# Swaps in a minibinder against phosphoribosyl-ATP diphosphatase

The target was a bacterial phosphoribosyl-ATP diphosphatase.

Target sequence: MQTLAQTVQDSAQSNNEKSYTKYLLTEGIEKITKKYGEEAFEVVIEAIKGDKKAFVSEVADELYHLFVLMHALGVDFSEIEAELARRHHKRNNFKG

Starting binder sequence: QSVPERIDELLPMLSPRKRREARPILDEAKSVFRAMDVPPSLAKFARIMSLLAQFIAAMARHQ

Folding the sequences together gives this model.
């Protein structure tokens, strides 16, 4: 996860104007969310087909676009980790 | 391959019951995806996510 977050940040700061991450950030949040929605559908499609290799590929694509979206919103991955930690403590307290 | 094309390939793989339930949902999804880039919008994204949730629910009702 940190490696993917670093890869997205490096691509966003690249001097290469043909960087796909830079292209997405320039196009804006509507384009990024469109790509995320496409990958989300493909993940579910591959899950139903039972094609494990294709499923892994689509999940990687979905995570990549999620991190691009987080970058566009100024959300650091540590904020996600903190929220997950909060939910873990709440679940343990319920013992449910 | 585009998402509409992948949907067309998936439909015949579903059981007749699942296909009947999923077809209207997936037909609408194909329509939205074909219009997605003209222009991209948060409303279209929200619609796609709603359709995805409906699709998942239809597949879960298979019992």
């Amino acid at each position: 996860m940190q490696t993917l977050a670093q890869t997205v940040q490096d691509s966003a700061q690249s001097n290469n104007e043909k960087s796909y991450t830079k292209y997405l950030l320039t196009e804006g949040i509507e384009k990024i969310t469109k790509k995320y929605g496409e990958e989300a559908f493909e993940v579910v499609i591959e899950a139903i087909k039972g094609d494990k290799k294709a499923f892994v590929s689509e999940v990687a694509d979905e995570l990549y676009h999620l991190f691009v979206l987080m970058h566009a919103l100024g959300v650091d991955f540590s904020e996600i980790e903190a929220e997950l930690a909060r939910r873990h403590h709440k679940r343990n307290n319920f013992k449910g | 391959q585009s998402v509409p094309e992948r949907i067309d390939e998936l439909l015949p793989m579903l059981s007749p019951r699942k296909r009947r339930e999923a077809r209207p949902i997936l037909d609408e999804a194909k329509s939205v995806f074909r219009a997605m880039d003209v222009p991209p919008s948060l409303a279209k994204f929200a619609r796609i996510m709603s359709l995805l949730a409906q699709f998942i629910a239809a597949m879960a009702r298979h019992q």

All structures were computer models, and every effect on binding was predicted from them rather than measured.

## Trial 1: p.Phe55Leu

The swap p.Phe55Leu, in the binder's third helix, scored below the starting design. The phenylalanine had rested against target Val44 and Ile48. Leucine is also hydrophobic, though smaller, but the variant could not be placed reliably on the target, so the cause stayed unclear.

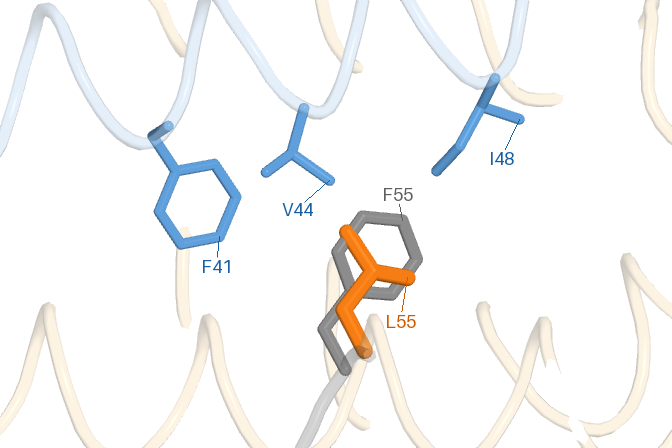
Binder p.Phe55Leu is shown with the old side chain in gray, the new one in orange, and target Phe41, Val44 and Ile48 in blue. Dashes in these pictures mark polar contacts in a single prediction; the text goes by what most predictions agree on, which may be fewer bonds.

## Trial 2: p.Met13Lys, p.Phe33Met

Together, p.Met13Lys and p.Phe33Met were expected to hurt. Binder Met13 had touched target Lys49, while Phe33, in helix 2, had covered target Gly37, Glu38 and Phe41. The new pose was uncertain, but repulsion between lysines and the loss of a flat ring over glycine were both plausible costs.

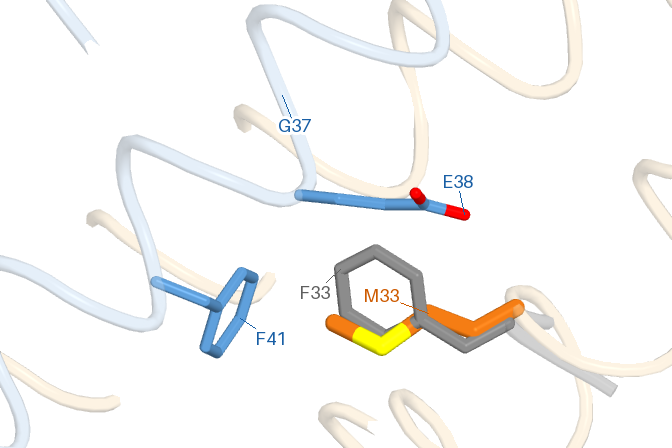
Binder p.Phe33Met is shown beside target Gly37, Glu38 and Phe41.

## Trial 3: p.Arg20Ala, p.Ala35Glu, p.Leu42Ala, p.Gln54Arg

Combining p.Arg20Ala, p.Ala35Glu, p.Leu42Ala and p.Gln54Arg gave a design that scored below the start. Of these positions, only Leu42 had made a steady contact, with target Thr33. Alanine may have been too short to keep it, though no dependable model emerged to check this.

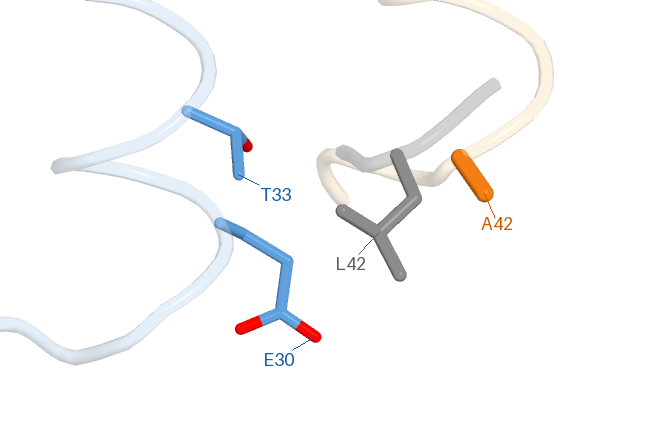
Binder p.Leu42Ala appears with target Glu30 and Thr33.

## Trial 4: p.Leu52Arg

In helix 3, p.Leu52Arg was expected to help, and the variant became the running best. Arginine kept leucine's contacts with target Ala40, Phe41 and Val44 and added a hydrogen bond to the Ala40 backbone. Its aliphatic stem apparently did leucine's job while its polar tip offered something extra. Elsewhere, binder Ile7 and Leu26 gained contact with target Phe41 as binder Ile48 lost it, and binder Met49 reached target Ala40.

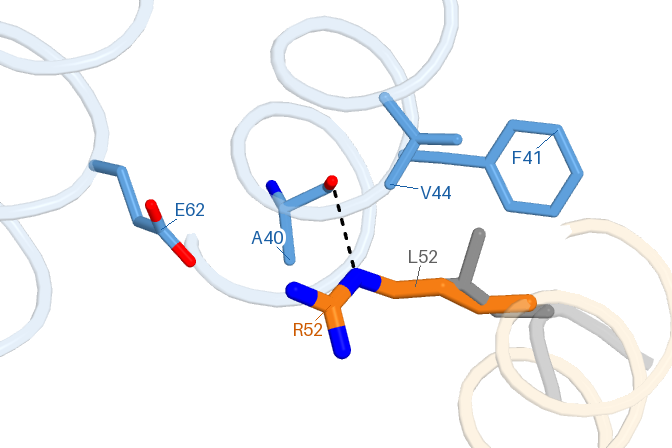
Binder p.Leu52Arg is drawn with target Ala40, Phe41, Val44 and Glu62.

## Trial 5: p.Met36Gln, p.Asp37Gln

The pair p.Met36Gln and p.Asp37Gln scored far below the running best. Both helix 2 residues had engaged target Lys34, methionine by packing and aspartate through a salt bridge. Neutral, polar glutamines probably replaced those interactions poorly, although their placement was uncertain.

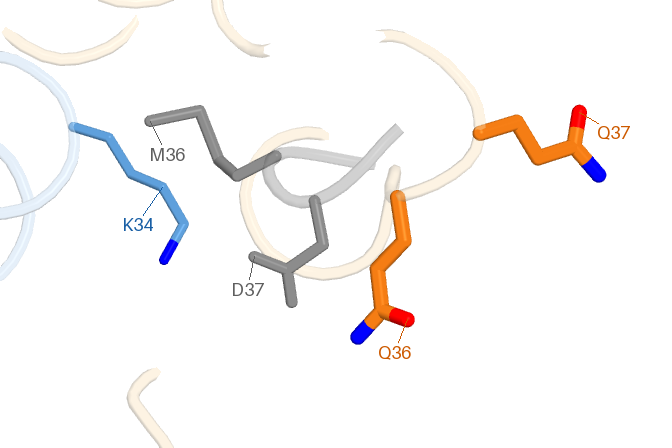
Binder p.Asp37Gln and p.Met36Gln are overlaid on the earlier pose beside target Lys34.

## Trial 6: p.Gln1Glu

At the binder's N-terminus, p.Gln1Glu scored about level with the running best and was not kept. Either side chain only grazed target Glu42, which may be why the added charge mattered little.

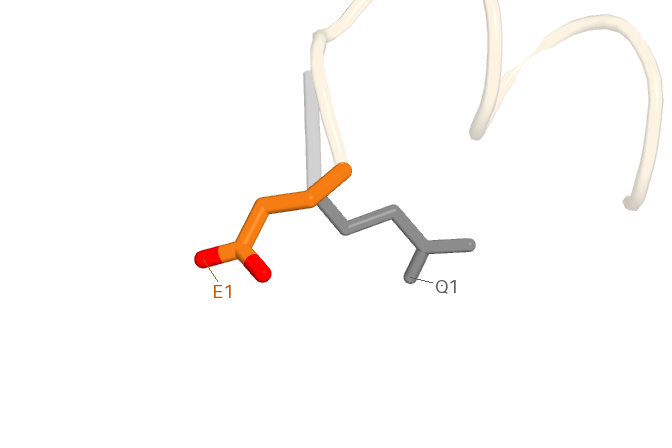
Binder p.Gln1Glu is shown with no target residue near enough to draw.

## Trial 7: p.Gln1Glu, p.Phe33Trp, p.Ser41Asp, p.Arg52Tyr

The set p.Gln1Glu, p.Phe33Trp, p.Ser41Asp and p.Arg52Tyr was expected to hurt badly. Without a trustworthy pose, several explanations remained open. Tryptophan may have crowded target Gly37, aspartate may have repelled target Glu30, and a rigid tyrosine may have missed arginine's hydrogen bond to target Ala40.

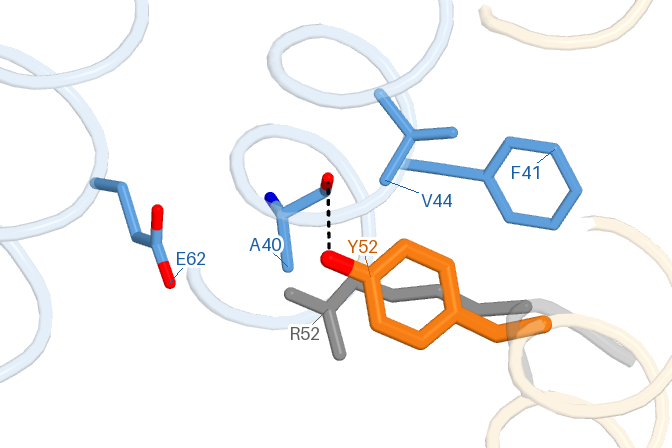
Binder p.Arg52Tyr appears beside target Ala40, Phe41, Val44 and Glu62.

## Trial 8: p.Phe33Tyr, p.Met49Val

With p.Phe33Tyr and p.Met49Val, the design scored far below the running best. Binder Phe33 had lain over target Gly37, Glu38 and Phe41, where a hydroxyl might not fit. Binder Met49 had reached target Ala40, perhaps too far for valine. The modelled complex was too uncertain to separate these ideas.

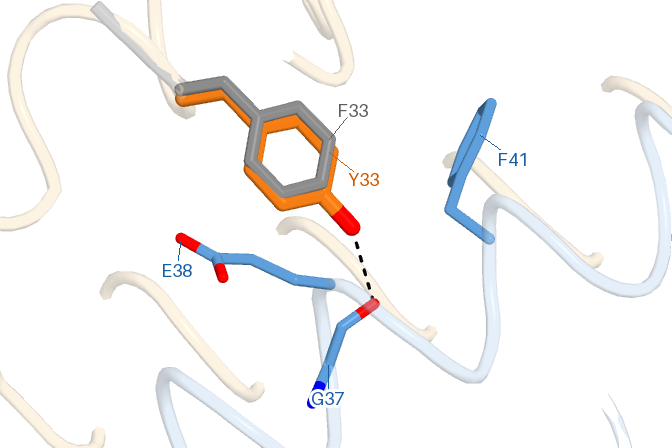
Binder p.Phe33Tyr is shown with target Gly37, Glu38 and Phe41.

## Trial 9: p.Ser31Ala, p.Phe55Leu

Paired with p.Ser31Ala, p.Phe55Leu scored above the running best, and both swaps were carried forward. Binder Leu55 kept the ring's contacts with target Phe41, Val44 and Ile48, while position 31 made no steady contact in either form. Binder Asp37 gained a salt bridge to target Lys31, and binder Pro40 lost touch with target Lys34.

The same leucine had been expected to hurt in trial 1, so context evidently mattered. Alanine may have steadied helix 2, or binder Arg52 may have changed how helix 3 sat.

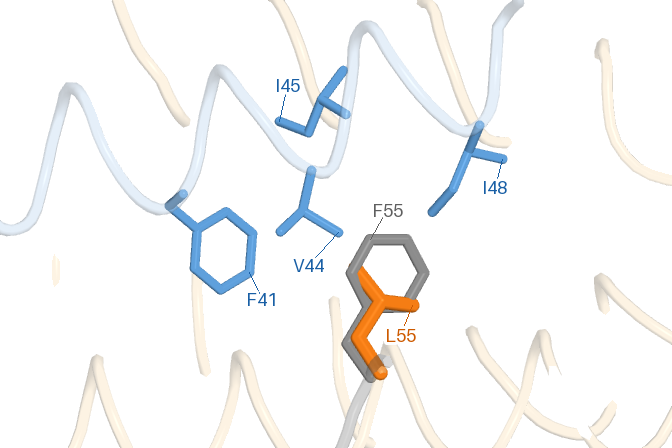
Binder p.Phe55Leu is drawn among target Phe41, Val44, Ile45 and Ile48.

## Trial 10: p.Met36Asn, p.Ser41Asp, p.Ile48Thr, p.Leu51Asn

Taken together, p.Met36Asn, p.Ser41Asp, p.Ile48Thr and p.Leu51Asn were expected to hurt greatly. Binder Met36 had leaned on target Lys34 and binder Ile48 on target Gly37, while Ser41 and Leu51 had only brushed the target. Making hydrophobic side chains polar probably eroded the packing, and no convincing arrangement was found.

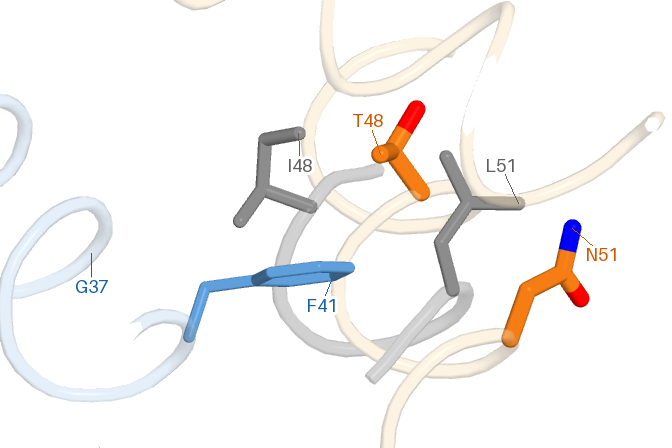
Binder p.Ile48Thr and p.Leu51Asn are laid onto the earlier pose with target Gly37 and Phe41.

## Trial 11: p.Ile7Met, p.Arg20Ala, p.Leu42Ala, p.Arg52Leu

A variant carrying p.Ile7Met, p.Arg20Ala, p.Leu42Ala and p.Arg52Leu scored far below the running best. By now binder Arg52 formed a salt bridge with target Glu62, which leucine could not supply. That loss likely contributed, but the swaps also put contacts with target Phe41 and Thr33 at risk, and the new pose was unresolved.

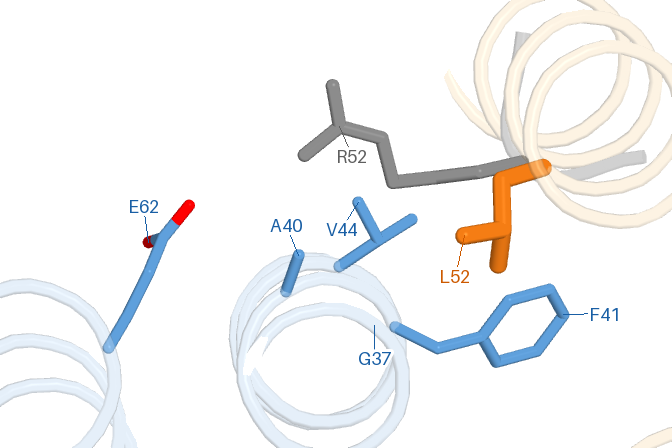
Binder p.Arg52Leu is overlaid on the earlier pose with target Gly37, Ala40, Phe41, Val44 and Glu62.

## Trial 12: p.Ser2Thr, p.Arg6Lys

The swaps p.Ser2Thr and p.Arg6Lys were expected to make little difference, and the running best stood. In helix 1, lysine preserved arginine's salt bridges to target Glu42, Glu46 and Glu58 and added contact with target Ile45. Either positive side chain seemed to suit this acidic cluster. Binder position 2 had no steady contact before or after.

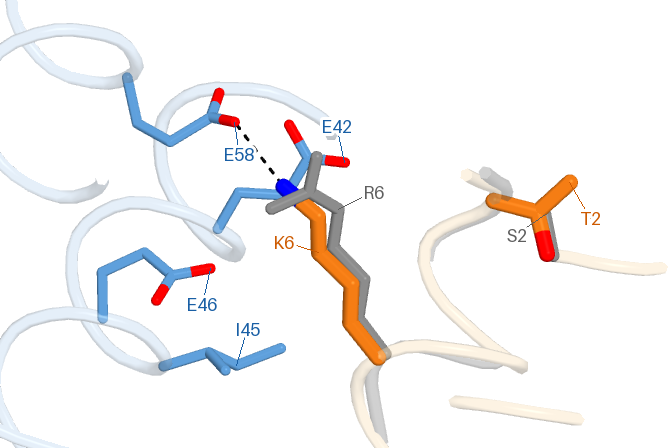
Binder p.Arg6Lys and p.Ser2Thr appear with target Glu42, Ile45, Glu46 and Glu58.

## Trial 13: p.Arg6Leu, p.Phe33Ala, p.Leu42Tyr, p.Phe45Leu

After p.Arg6Leu, p.Phe33Ala, p.Leu42Tyr and p.Phe45Leu, the binder scored far below the running best. It had given up the charge facing the target's acidic cluster and both rings around target Gly37, while gaining bulk near target Thr33. Any of these could have contributed, and the variant could not be positioned with confidence.

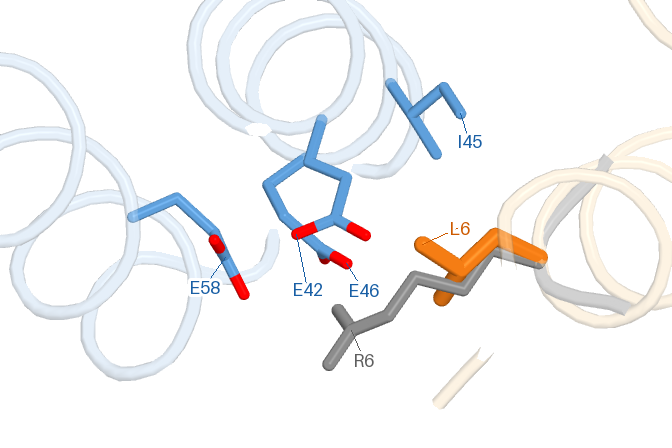
Binder p.Arg6Leu is superimposed on the earlier pose with target Glu42, Ile45, Glu46 and Glu58.

## Trial 14: p.Arg6Ala, p.Ile7Val, p.Glu9Pro, p.Leu14Lys

In and just beyond helix 1, p.Arg6Ala, p.Ile7Val, p.Glu9Pro and p.Leu14Lys were expected to hurt severely. Alanine could not bridge to the target's glutamates, and valine had less reach toward target Phe41. Proline may also have disrupted the helix, though there was no reliable structure to inspect.

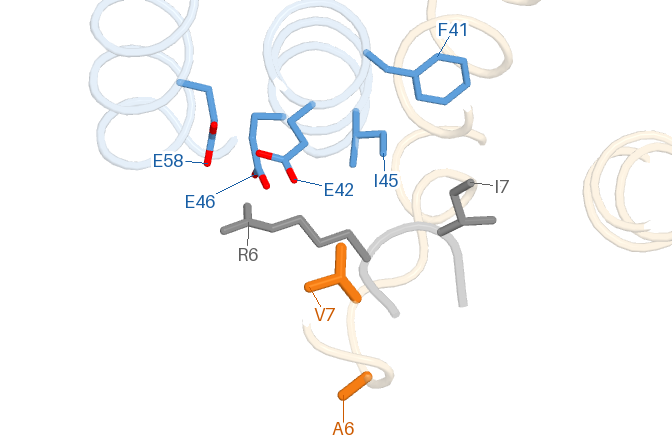
Binder p.Arg6Ala and p.Ile7Val are overlaid on the earlier pose with target Phe41, Glu42, Ile45, Glu46 and Glu58.

## Trial 15: p.Ser2Thr, p.Arg6Lys, p.Val38Glu, p.Pro39Arg

The combination of p.Ser2Thr, p.Arg6Lys, p.Val38Glu and p.Pro39Arg scored above the running best and replaced it. Binder Lys6 bridged to target Glu46 and Glu58 but only packed against Glu42, which binder Thr2 now grazed. Binder Pro40 gained contact with target Lys31 and Lys34. Meanwhile binder Asp37 lost its bridge to target Lys31 and its packing against Lys34, and came near the like charge of target Glu38.

Since the first two swaps had been neutral in trial 12, the difference pointed to binder Glu38 and Arg39. Neither touched the target steadily, so they may have acted by reshaping the turn after helix 2.

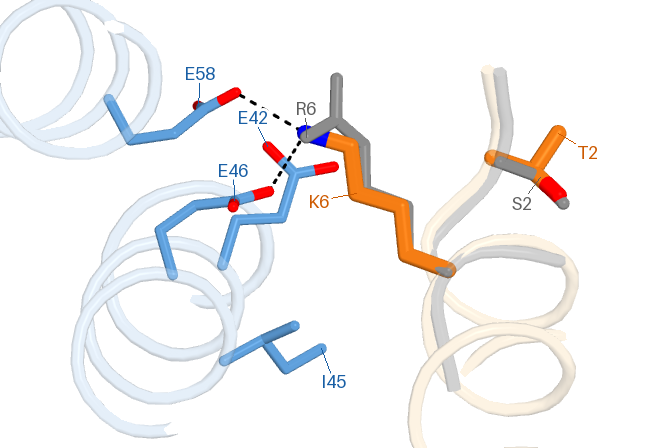
Binder p.Arg6Lys and p.Ser2Thr are drawn beside target Glu42, Ile45, Glu46 and Glu58.

## Trial 16: p.Ser41Tyr

The loop swap p.Ser41Tyr scored far below the running best. Serine had merely skimmed target Glu30, whereas tyrosine pressed against target Glu30, Lys31 and Lys34, and binder Met36 and Leu42 gained contacts too. However, binder Val3, Lys6 and Ile7 lost their packing on target Glu38, Glu42 and Phe41, respectively. The large ring may have tilted the binder at the expense of helix 1.

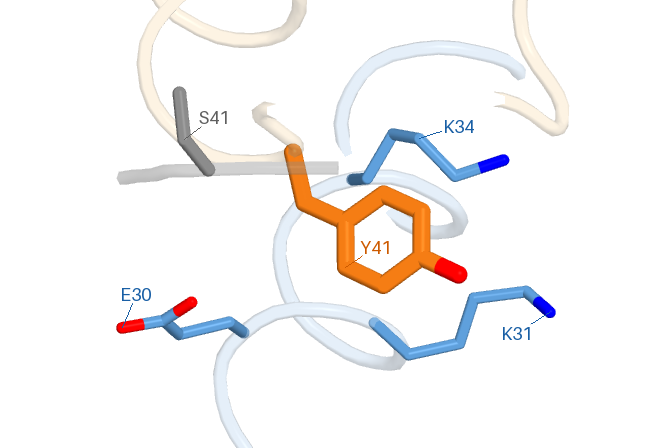
Binder p.Ser41Tyr is shown with target Glu30, Lys31 and Lys34.

## Trial 17: p.Asp37Tyr

With p.Asp37Tyr, the design scored roughly even with the running best, which was retained. Tyrosine reduced a salt bridge with target Lys34 to a glancing touch, but also removed a negative charge near target Glu38. The two effects may have cancelled.

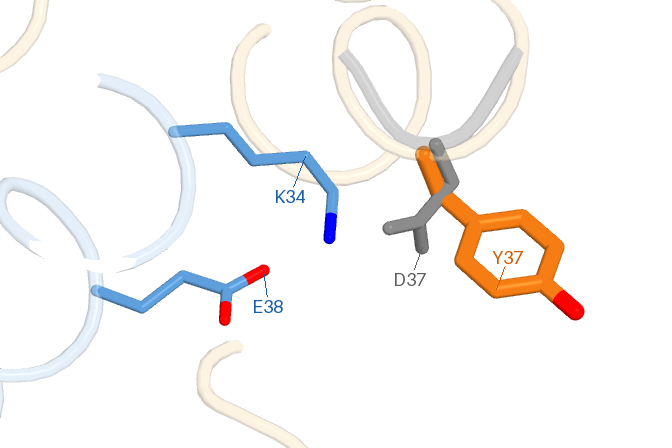
Binder p.Asp37Tyr appears beside target Lys34 and Glu38.

## Trial 18: p.Leu10Phe, p.Leu26Ile

Introducing p.Leu10Phe and p.Leu26Ile was expected to hurt. Binder Phe10 still met target Ile45, Ile48 and Lys49, and binder Ile26 still met target Phe41. With the same partners before and after, the contacts did not explain the result.

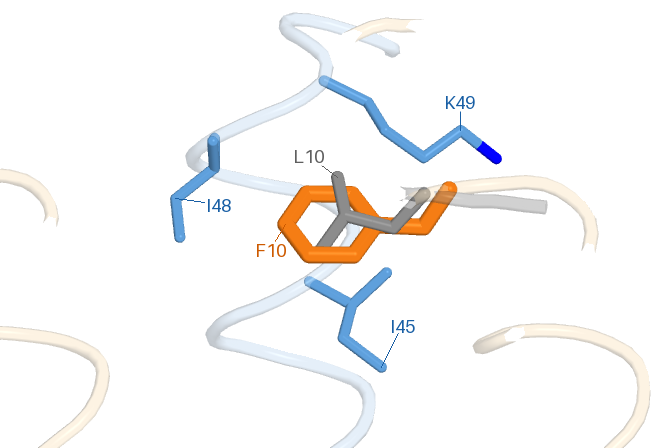
Binder p.Leu10Phe is drawn with target Ile45, Ile48 and Lys49.

## Trial 19: p.Val3Ile, p.Ile7Met, p.Phe33Leu, p.Phe45Trp

The swaps p.Val3Ile, p.Ile7Met, p.Phe33Leu and p.Phe45Trp together scored below the running best. Binder Ile3 kept valine's partners, Met7 additionally reached target Ile45, and Trp45 hydrogen-bonded to the backbone of target Thr33. Yet binder Leu33 only brushed target Glu38, and neither it nor Trp45 covered target Gly37. Binder Lys6 also lost its packing against target Glu42. These losses plausibly outweighed the gains.

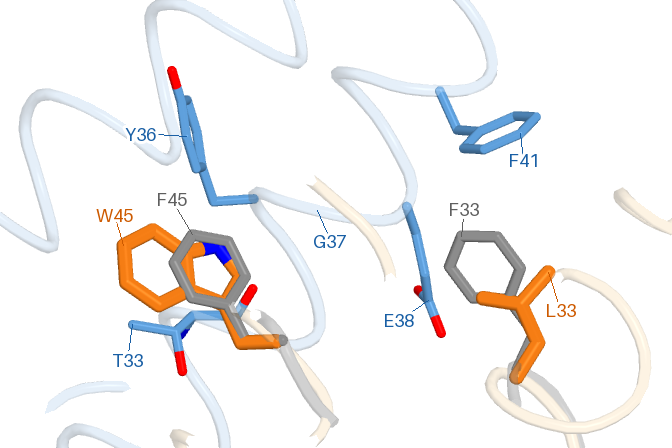
Binder p.Phe45Trp and p.Phe33Leu appear with target Thr33, Tyr36, Gly37, Glu38 and Phe41.

## The resulting design

The overall best came from trial 15 and scored far above the start, with a confidently predicted interface. It carried p.Ser2Thr, p.Arg6Lys, p.Ser31Ala, p.Val38Glu, p.Pro39Arg, p.Leu52Arg and p.Phe55Leu.

Final binder sequence: QTVPEKIDELLPMLSPRKRREARPILDEAKAVFRAMDERPSLAKFARIMSLRAQLIAAMARHQ

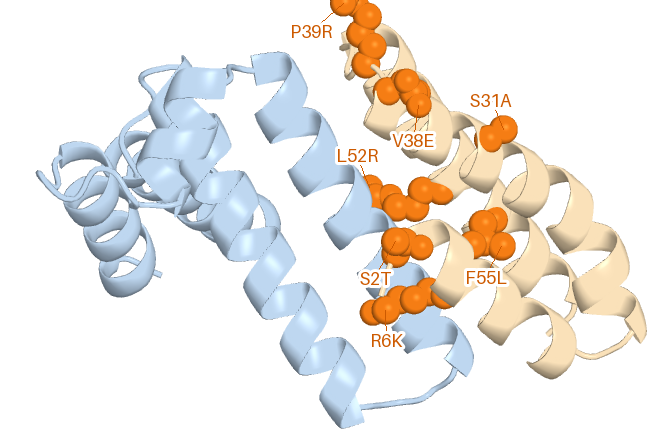
The whole final complex shows the target in pale blue, the binder in pale orange, and side chains changed from the start as orange spheres.

## What this target wanted from a binder

The predictions favored hydrophobic cover along the target's helical surface from Thr33 to Ile48. Binder Phe33 and Phe45 lay over target Gly37, binder Ile7, Leu26 and Ala29 gathered around target Phe41, and binder Leu10, Leu55, Ile56 and Met59 covered the patch around target Val44 and Ile48. Every variant replacing binder Phe33 scored lower, although each carried other swaps too.

Around that core, the predictions favored complementary charge, with lysine or arginine at binder position 6 facing the target's glutamates. Arginine at binder position 52, the only swap expected to help on its own, combined packing with an eventual salt bridge to target Glu62. Binder Met36 and Asp37 engaged target Lys34, though the aspartate could give way to tyrosine.

The predictions disfavored a bulky ring at binder position 41, along with combinations that made the hydrophobic face polar or removed the charge at position 6. Extra local contacts were not favored when established packing was lost elsewhere.